The target was the alkaline-shock protein from an unclassified Candidatus Epulonipiscium, or possibly one domain of it.

Target sequence: MQRIANEQGDIEINEDVIASICGICAGECYGIVGMASRNVKDGIVKLLLRDNVTKGIAVKPNGDHIDIDFHIIVEYGTKISAVTDNLMHTIRYKLKEMLDLKVGTIKIFVEGVRVSY

Starting minibinder sequence: SNSEELKKKFTKQFNKVVKFLEEHLEKLERENEGGEGEEEIKRIRKAISTLREQYERKMKELQ

Predicted structure:
């Protein structure tokens, strides 16, 4: 479990806490069905509902900031760029507001699109 | 920055994160009628507990 310093380098922040904040925020974003994982061996994408949602999120320390990867499934009929832009803005705002964390690169992997039936 | 200012900043950040996680935990507990969200509830409780331990350790270091 990695410890991540904030912009001032004054505190250690648990990676699980950061991933939890990210997962909670992403789950509330319009157009996101949920977090996803992709098995690299067979390419199967799994929707991570309610349990282990942080598995779809990678928090990567990078000097004085962090980089974050999100793996998501989006709802059919949404404009994907609007969904991903909203997620990025929400995460940057939340982590700065709550933890004074500098977020560098946010990569969003849209692993699938779901049709509601 | 002096020790008292650092204590105030750290406490403020800790309180914000704990409040955020506790509010989410309360929501999960209200919605958990069949136990299907129990692993997430356990994970959030552990995250809060770990955060409190880190806070107490840091406050001792700043004495």

Every structure and binding outcome described here was predicted by computation, not measured.

The first candidate carried L21R in the binder's first helix, where the leucine only grazed target S20 and I24. The substitution appeared highly detrimental to predicted binding, and the starting design remained the incumbent. The variant could not be placed on the target with confidence. Such light contacts hardly explained so large a loss, but the leucine may have helped hold the binder's helices together, or the site may have been too enclosed for a charge.

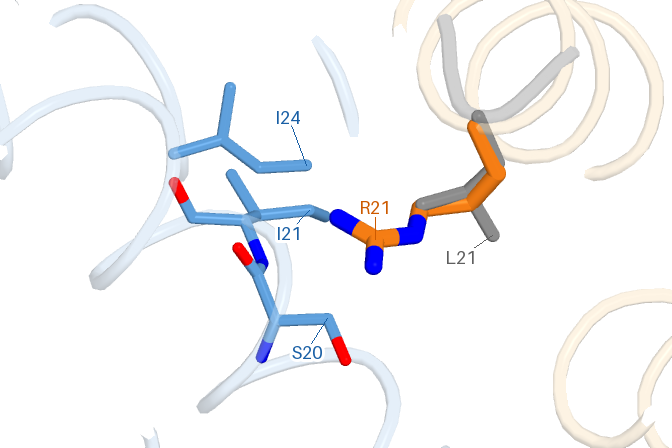
L21R laid onto the earlier design's pose beside target S20, I21 and I24, with the old side chain in gray, the new one in orange and target residues in blue. Throughout, dashed lines are the polar contacts of just the one model drawn; the text counts only contacts that most of the models share.

V17A shortened a first-helix side chain that packed against target M98 and L99. Computed against the incumbent, it came out positive for binding and took its place. The alanine kept only M98, and the binder shifted on the target. Binder K16 now packed on target E97, binder E31 formed a salt bridge with target R50, and binder R43 reached target T54. In exchange, binder F10 left target I11, and binder Q13 and K16 lost their hydrogen bonds to the target backbone. The smaller side chain probably let the helix settle into a better overall position.

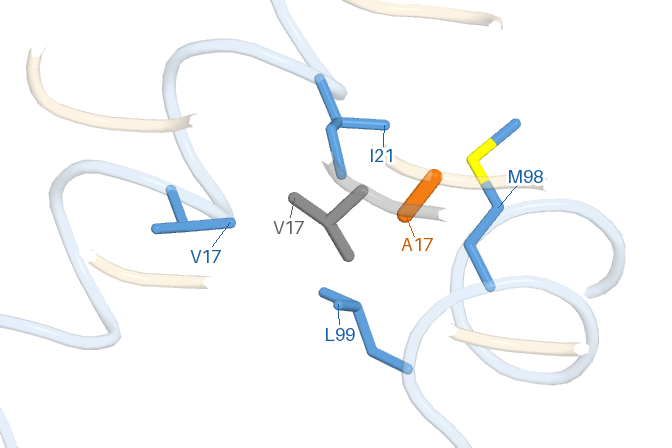
V17A with target V17, I21, M98 and L99.

E38R reversed a charge in the second helix, at a glutamate that lay just within reach of target D51. The predicted outcome was no real change in binding, so the incumbent stayed. The new residue made a backbone hydrogen bond to D51 but no salt bridge. Since a backbone bond needs no particular side chain, the positive charge seemed to have gone unused.

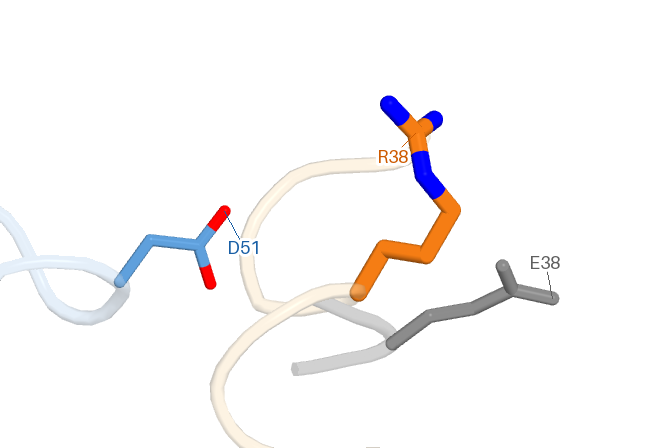
E38R with target D51.

The next candidate was L51W, at a second-helix leucine that rested on target V17. The mutant's modelled binding was diminished, and it was set aside. The tryptophan touched more of the target, covering I13, V17 and L99, and binder Q54 picked up target M1. However, binder A17 came off target M98, binder E39 came off target D51, and the salt bridge from binder E31 to target R50 broke. The bulky ring may have gained its local packing by levering the rest of the interface out of place.

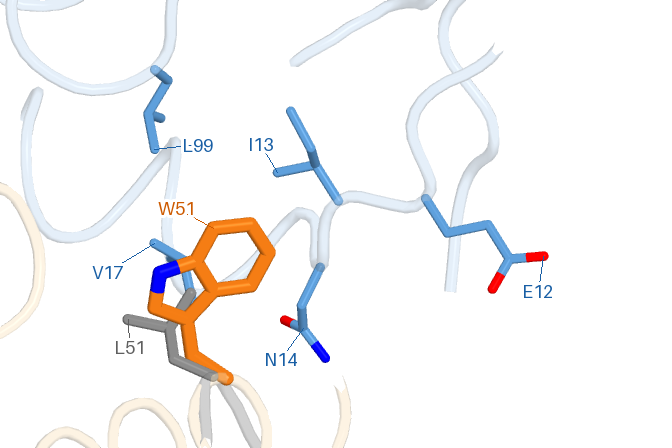
L51W, with the old binder laid onto the new pose, beside target E12, I13, N14, V17 and L99.

Q13R, F20L and Q54S were entered together. In the first helix, Q13 had brushed target K96, E97, M98 and D100, while F20 packed on target I21, I24 and M98. In the second, Q54 had skimmed target I13 and N14. The computed verdict was stabilizing for binding, and all three were carried forward.

R13 packed on target M98 and D100 and formed a salt bridge with D100. L20 kept the phenylalanine's partners and added target C25, while S54 made only faint contact with target E12. Binder R43, itself unchanged, gained a salt bridge to target D16 and hydrogen bonds to target S20 and N52. Binder K9 lost its salt bridge to D100, and binder E39 and E40 lost packing on target D51 and R50, respectively. A closer fit of leucine in the hydrophobic patch and better charge pairing were both plausible reasons, but no single substitution could be credited.

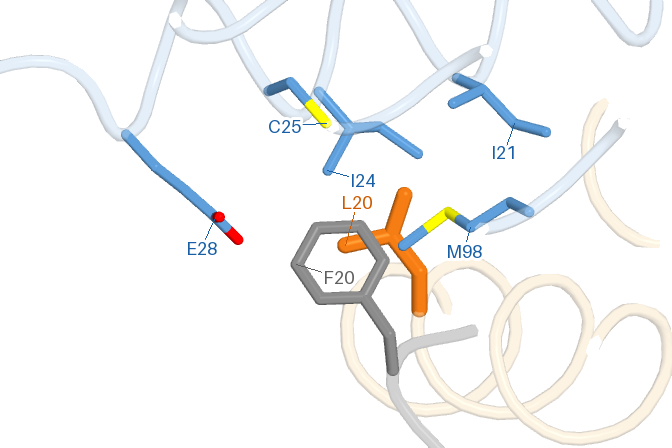
F20L with target I21, I24, C25, E28 and M98.

Another candidate combined F14M, E36Q and R43K. F14, in the first helix, had only just touched target M98, and E36, in the connecting loop, had only just touched target R50. R43, in the second helix, held its polar bonds to target D16, S20 and N52. The set appeared detrimental to predicted binding and was dropped. M14 had no lasting target contact, Q36 grazed target D51, and K43 merely skimmed target D51, N52 and T54. New packing by binder F10 and K58 on target I11, and by binder E40 on target R50, did not compensate. Lysine keeps the charge but lacks arginine's broad array of hydrogen-bond donors, which made R43K the likeliest cause, although it was not isolated.

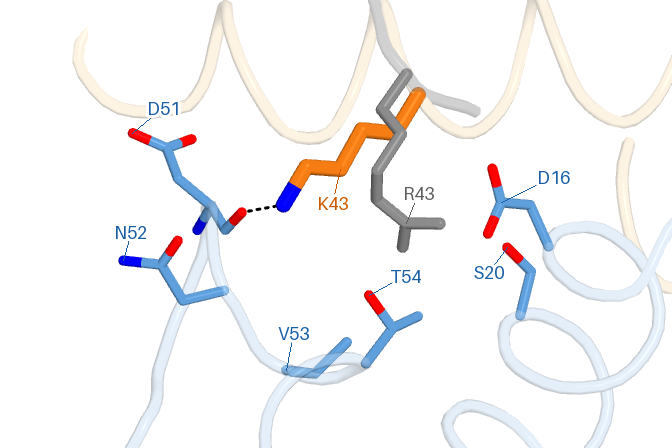
R43K with target D16, S20, D51, N52, V53 and T54.

A47V enlarged a second-helix alanine that barely reached target V17 and S20. Compared with the incumbent, the computed result was positive for binding, and this candidate became the new incumbent. The valine packed properly against target V17. Its two extra methyl groups probably filled a small gap over that hydrophobic side chain without crowding the neighbors.

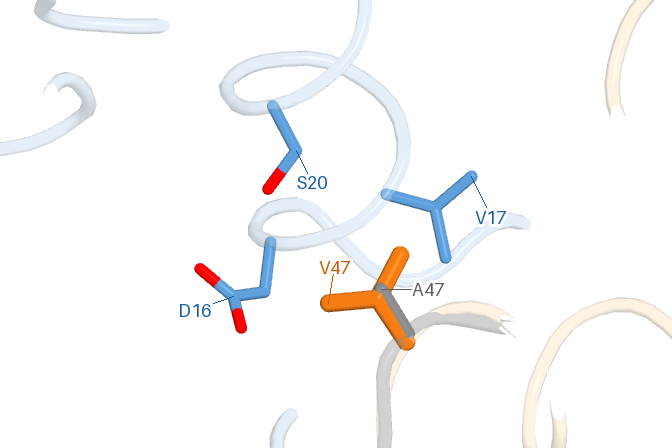
A47V with target D16, V17 and S20.

K46G removed the side chain of the adjacent lysine, which had no consistent contact with the target. The outcome was no appreciable change in predicted binding, and the lysine was retained. The glycine made no steady contact either, though binder E36 gained a salt bridge with target R50. The position seemed to lie outside the interface, and glycine's usual cost to helix stability did not show in the result.

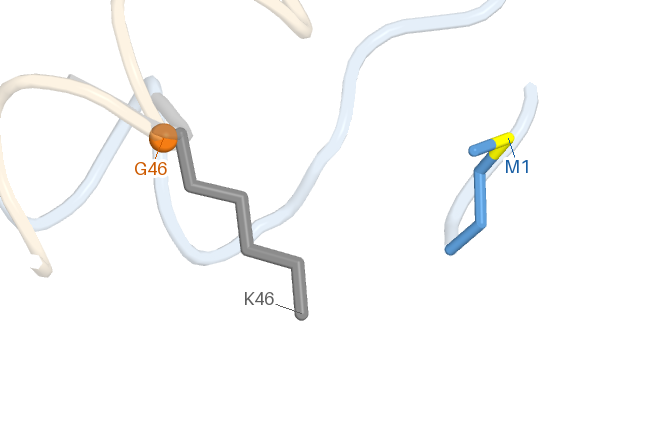
K46G with target M1.

R13N, V47T and K58R came as one candidate. R13 had packed on target M98 and paired with target D100, V47 had packed on target V17, and K58, late in the second helix, had no stable partner on the target. Modelled binding was preserved in this mutant, leaving the incumbent in place. N13 packed on target E97 and M98, and binder K9 took over the salt bridge to D100, though it also came near the like charge of target K96. T47 kept the contact with V17 and added a hydrogen bond to target D16, while R58 remained unengaged. The substitute salt bridge and threonine's valine-like shape may have maintained the interface, although opposing effects could also have cancelled.

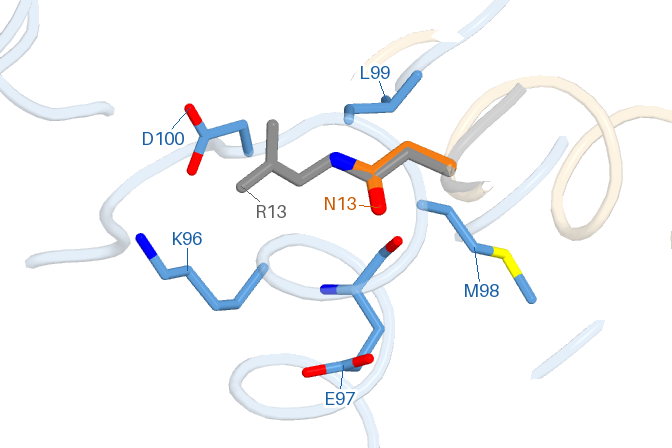
R13N with target K96, E97, M98, L99 and D100.

The next entry was S54K, at a serine that in the incumbent hydrogen-bonded to the backbone of target E12. The predicted verdict was neutral for binding, and it was not adopted. The lysine kept that hydrogen bond and added packing against E12, but formed no salt bridge. This site apparently had room for a long polar side chain and gained little from it.

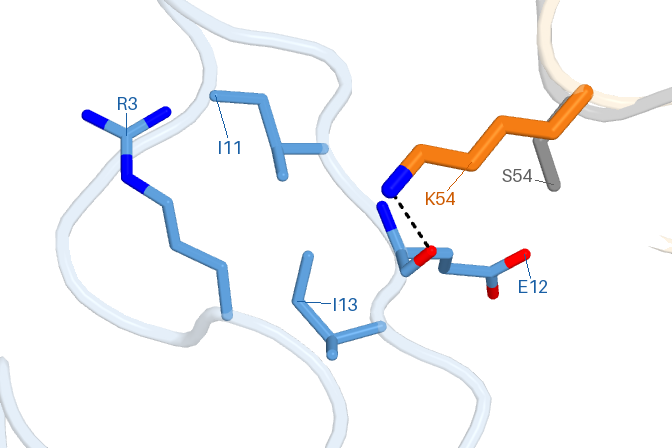
S54K with target R3, I11, E12 and I13.

R43F put an aromatic ring in place of the arginine bonded to target D16, S20 and N52. It appeared severely detrimental to predicted binding and was rejected. No reliable bound arrangement emerged. Phenylalanine can supply neither a charge nor side-chain hydrogen bonds, so it presumably left this polar patch of the target without a partner.

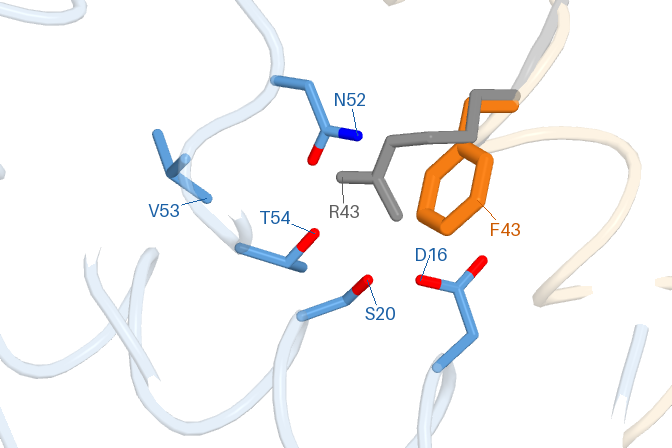
R43F laid onto the earlier design's pose, with target D16, S20, N52, V53 and T54.

R13H, K16H and R43S replaced three basic residues at once. R13 had formed a salt bridge with target D100, K16 with target E97, and R43 with target D16, alongside its hydrogen bonds. Computed against the incumbent, the combination was strongly negative for binding and went no further. H13 still packed on target M98 and D100 and hydrogen-bonded to the backbone of target E97. H16 packed on E97 and M98, and S43 kept only a hydrogen bond to target N52. All three salt bridges were gone, and binder L20 slipped off target C25, though binder K9 paired with D100. Histidine is mostly uncharged at neutral pH, so the combined loss of charge pairing was a likely explanation.

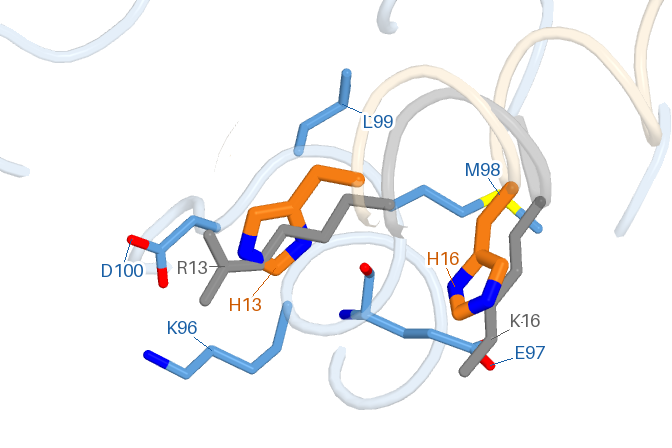
R13H and K16H with target K96, E97, M98, L99 and D100.

R57K altered a second-helix arginine that formed a salt bridge with target E12. The expected outcome was essentially unchanged binding, and the incumbent stood. The lysine made no persistent target contact, which suggested that this salt bridge, at the edge of the interface, contributed little.

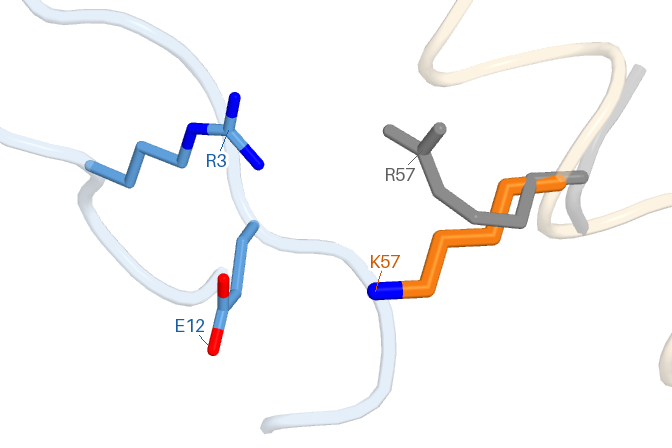
R57K with target R3 and E12.

R57W replaced the same partner of target E12 with a large, uncharged ring. This mutant's predicted binding was preserved, and the arginine again stayed. The tryptophan found no steady contact with the target. Together with the lysine result, this implied that binding depended on neither the charge nor the shape at binder position 57.

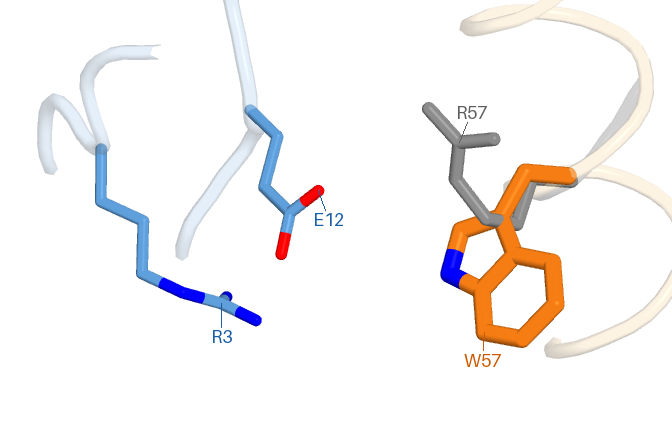
R57W with target R3 and E12.

H24T, R43K and V47R were entered as a group. H24, in the first helix, had packed on target I24, R43 had bonded to target D16, S20 and N52, and V47 had rested on target V17. The modelled verdict was heavily destabilizing for binding, and none was kept. The complex could not be modelled with confidence, so the new contacts were unknown. R43K had already featured in a weaker candidate, and V47R put a long, charged side chain where compact ones had fitted. Either could have contributed, as could H24T.

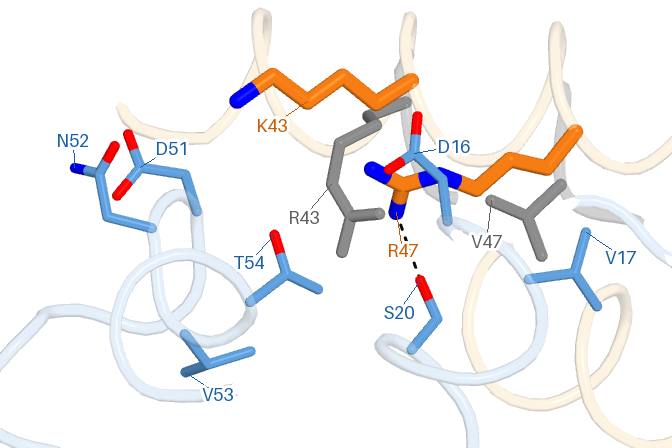
V47R and R43K with target D16, V17, S20, D51, N52, V53 and T54.

R43S was then tried alone, again replacing the arginine that linked target D16, S20 and N52. It appeared detrimental to predicted binding, so the incumbent was retained. The serine held only the hydrogen bond to N52, and binder L20 lost target C25. Binder E36 paired with target R50 and binder V47 touched target D16, without making up the difference. Serine was probably too short, and lacked the charge, to hold the polar patch together. The loss was smaller than when R13H and K16H accompanied it, suggesting that the histidine pair had added a cost of its own.

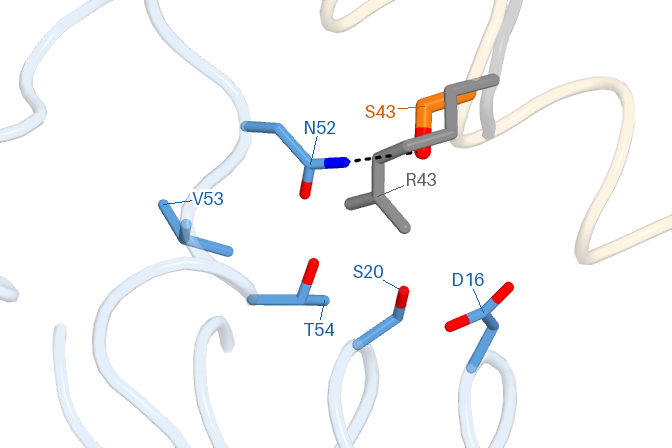
R43S with target D16, S20, N52, V53 and T54.

The best design overall was the incumbent established by A47V, which carried Q13R, V17A, F20L, A47V and Q54S. It was predicted to bind far better than the starting design, with a confidently modelled interface.

Final sequence: SNSEELKKKFTKRFNKAVKLLEEHLEKLERENEGGEGEEEIKRIRKVISTLRESYERKMKELQ

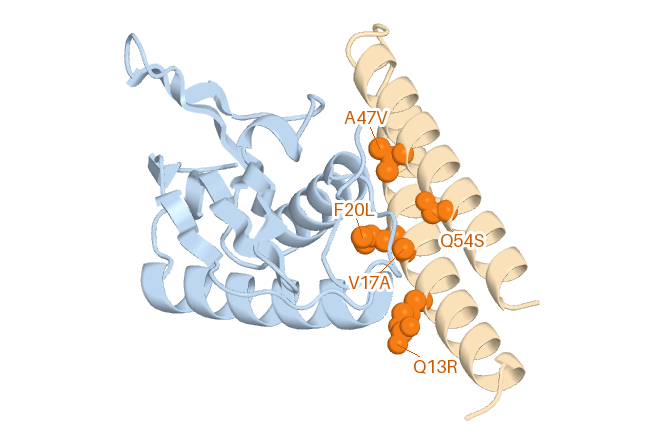
The whole final complex, with the target in pale blue, the binder in pale orange and the side chains that differ from the start as orange spheres.

On this target, the predictions favored compact hydrophobic side chains flanked by well-placed positive charges. The clearest preference was for arginine at binder position 43, bridging target D16, S20 and N52, since every candidate that replaced it fared worse. The favored packing came from binder A17 on target M98, binder L20 on target I21, I24, C25 and M98, and binder V47 on target V17. Binder H24 on target I24, T50 on target N14 and V17, and E40 on target D51 and N52 extended that surface.

Binder R13 and K16 matched the acidic target residues D100 and E97. The predictions favored keeping positive charge there, although R13 was replaceable in a candidate where binder K9 took over its salt bridge. Binder positions 38, 46, 54 and 57 tolerated the changes tried. The predictions argued against giving up R43, putting arginine at binder position 21 or tryptophan at 51 and, less certainly, placing a long charged side chain at 47.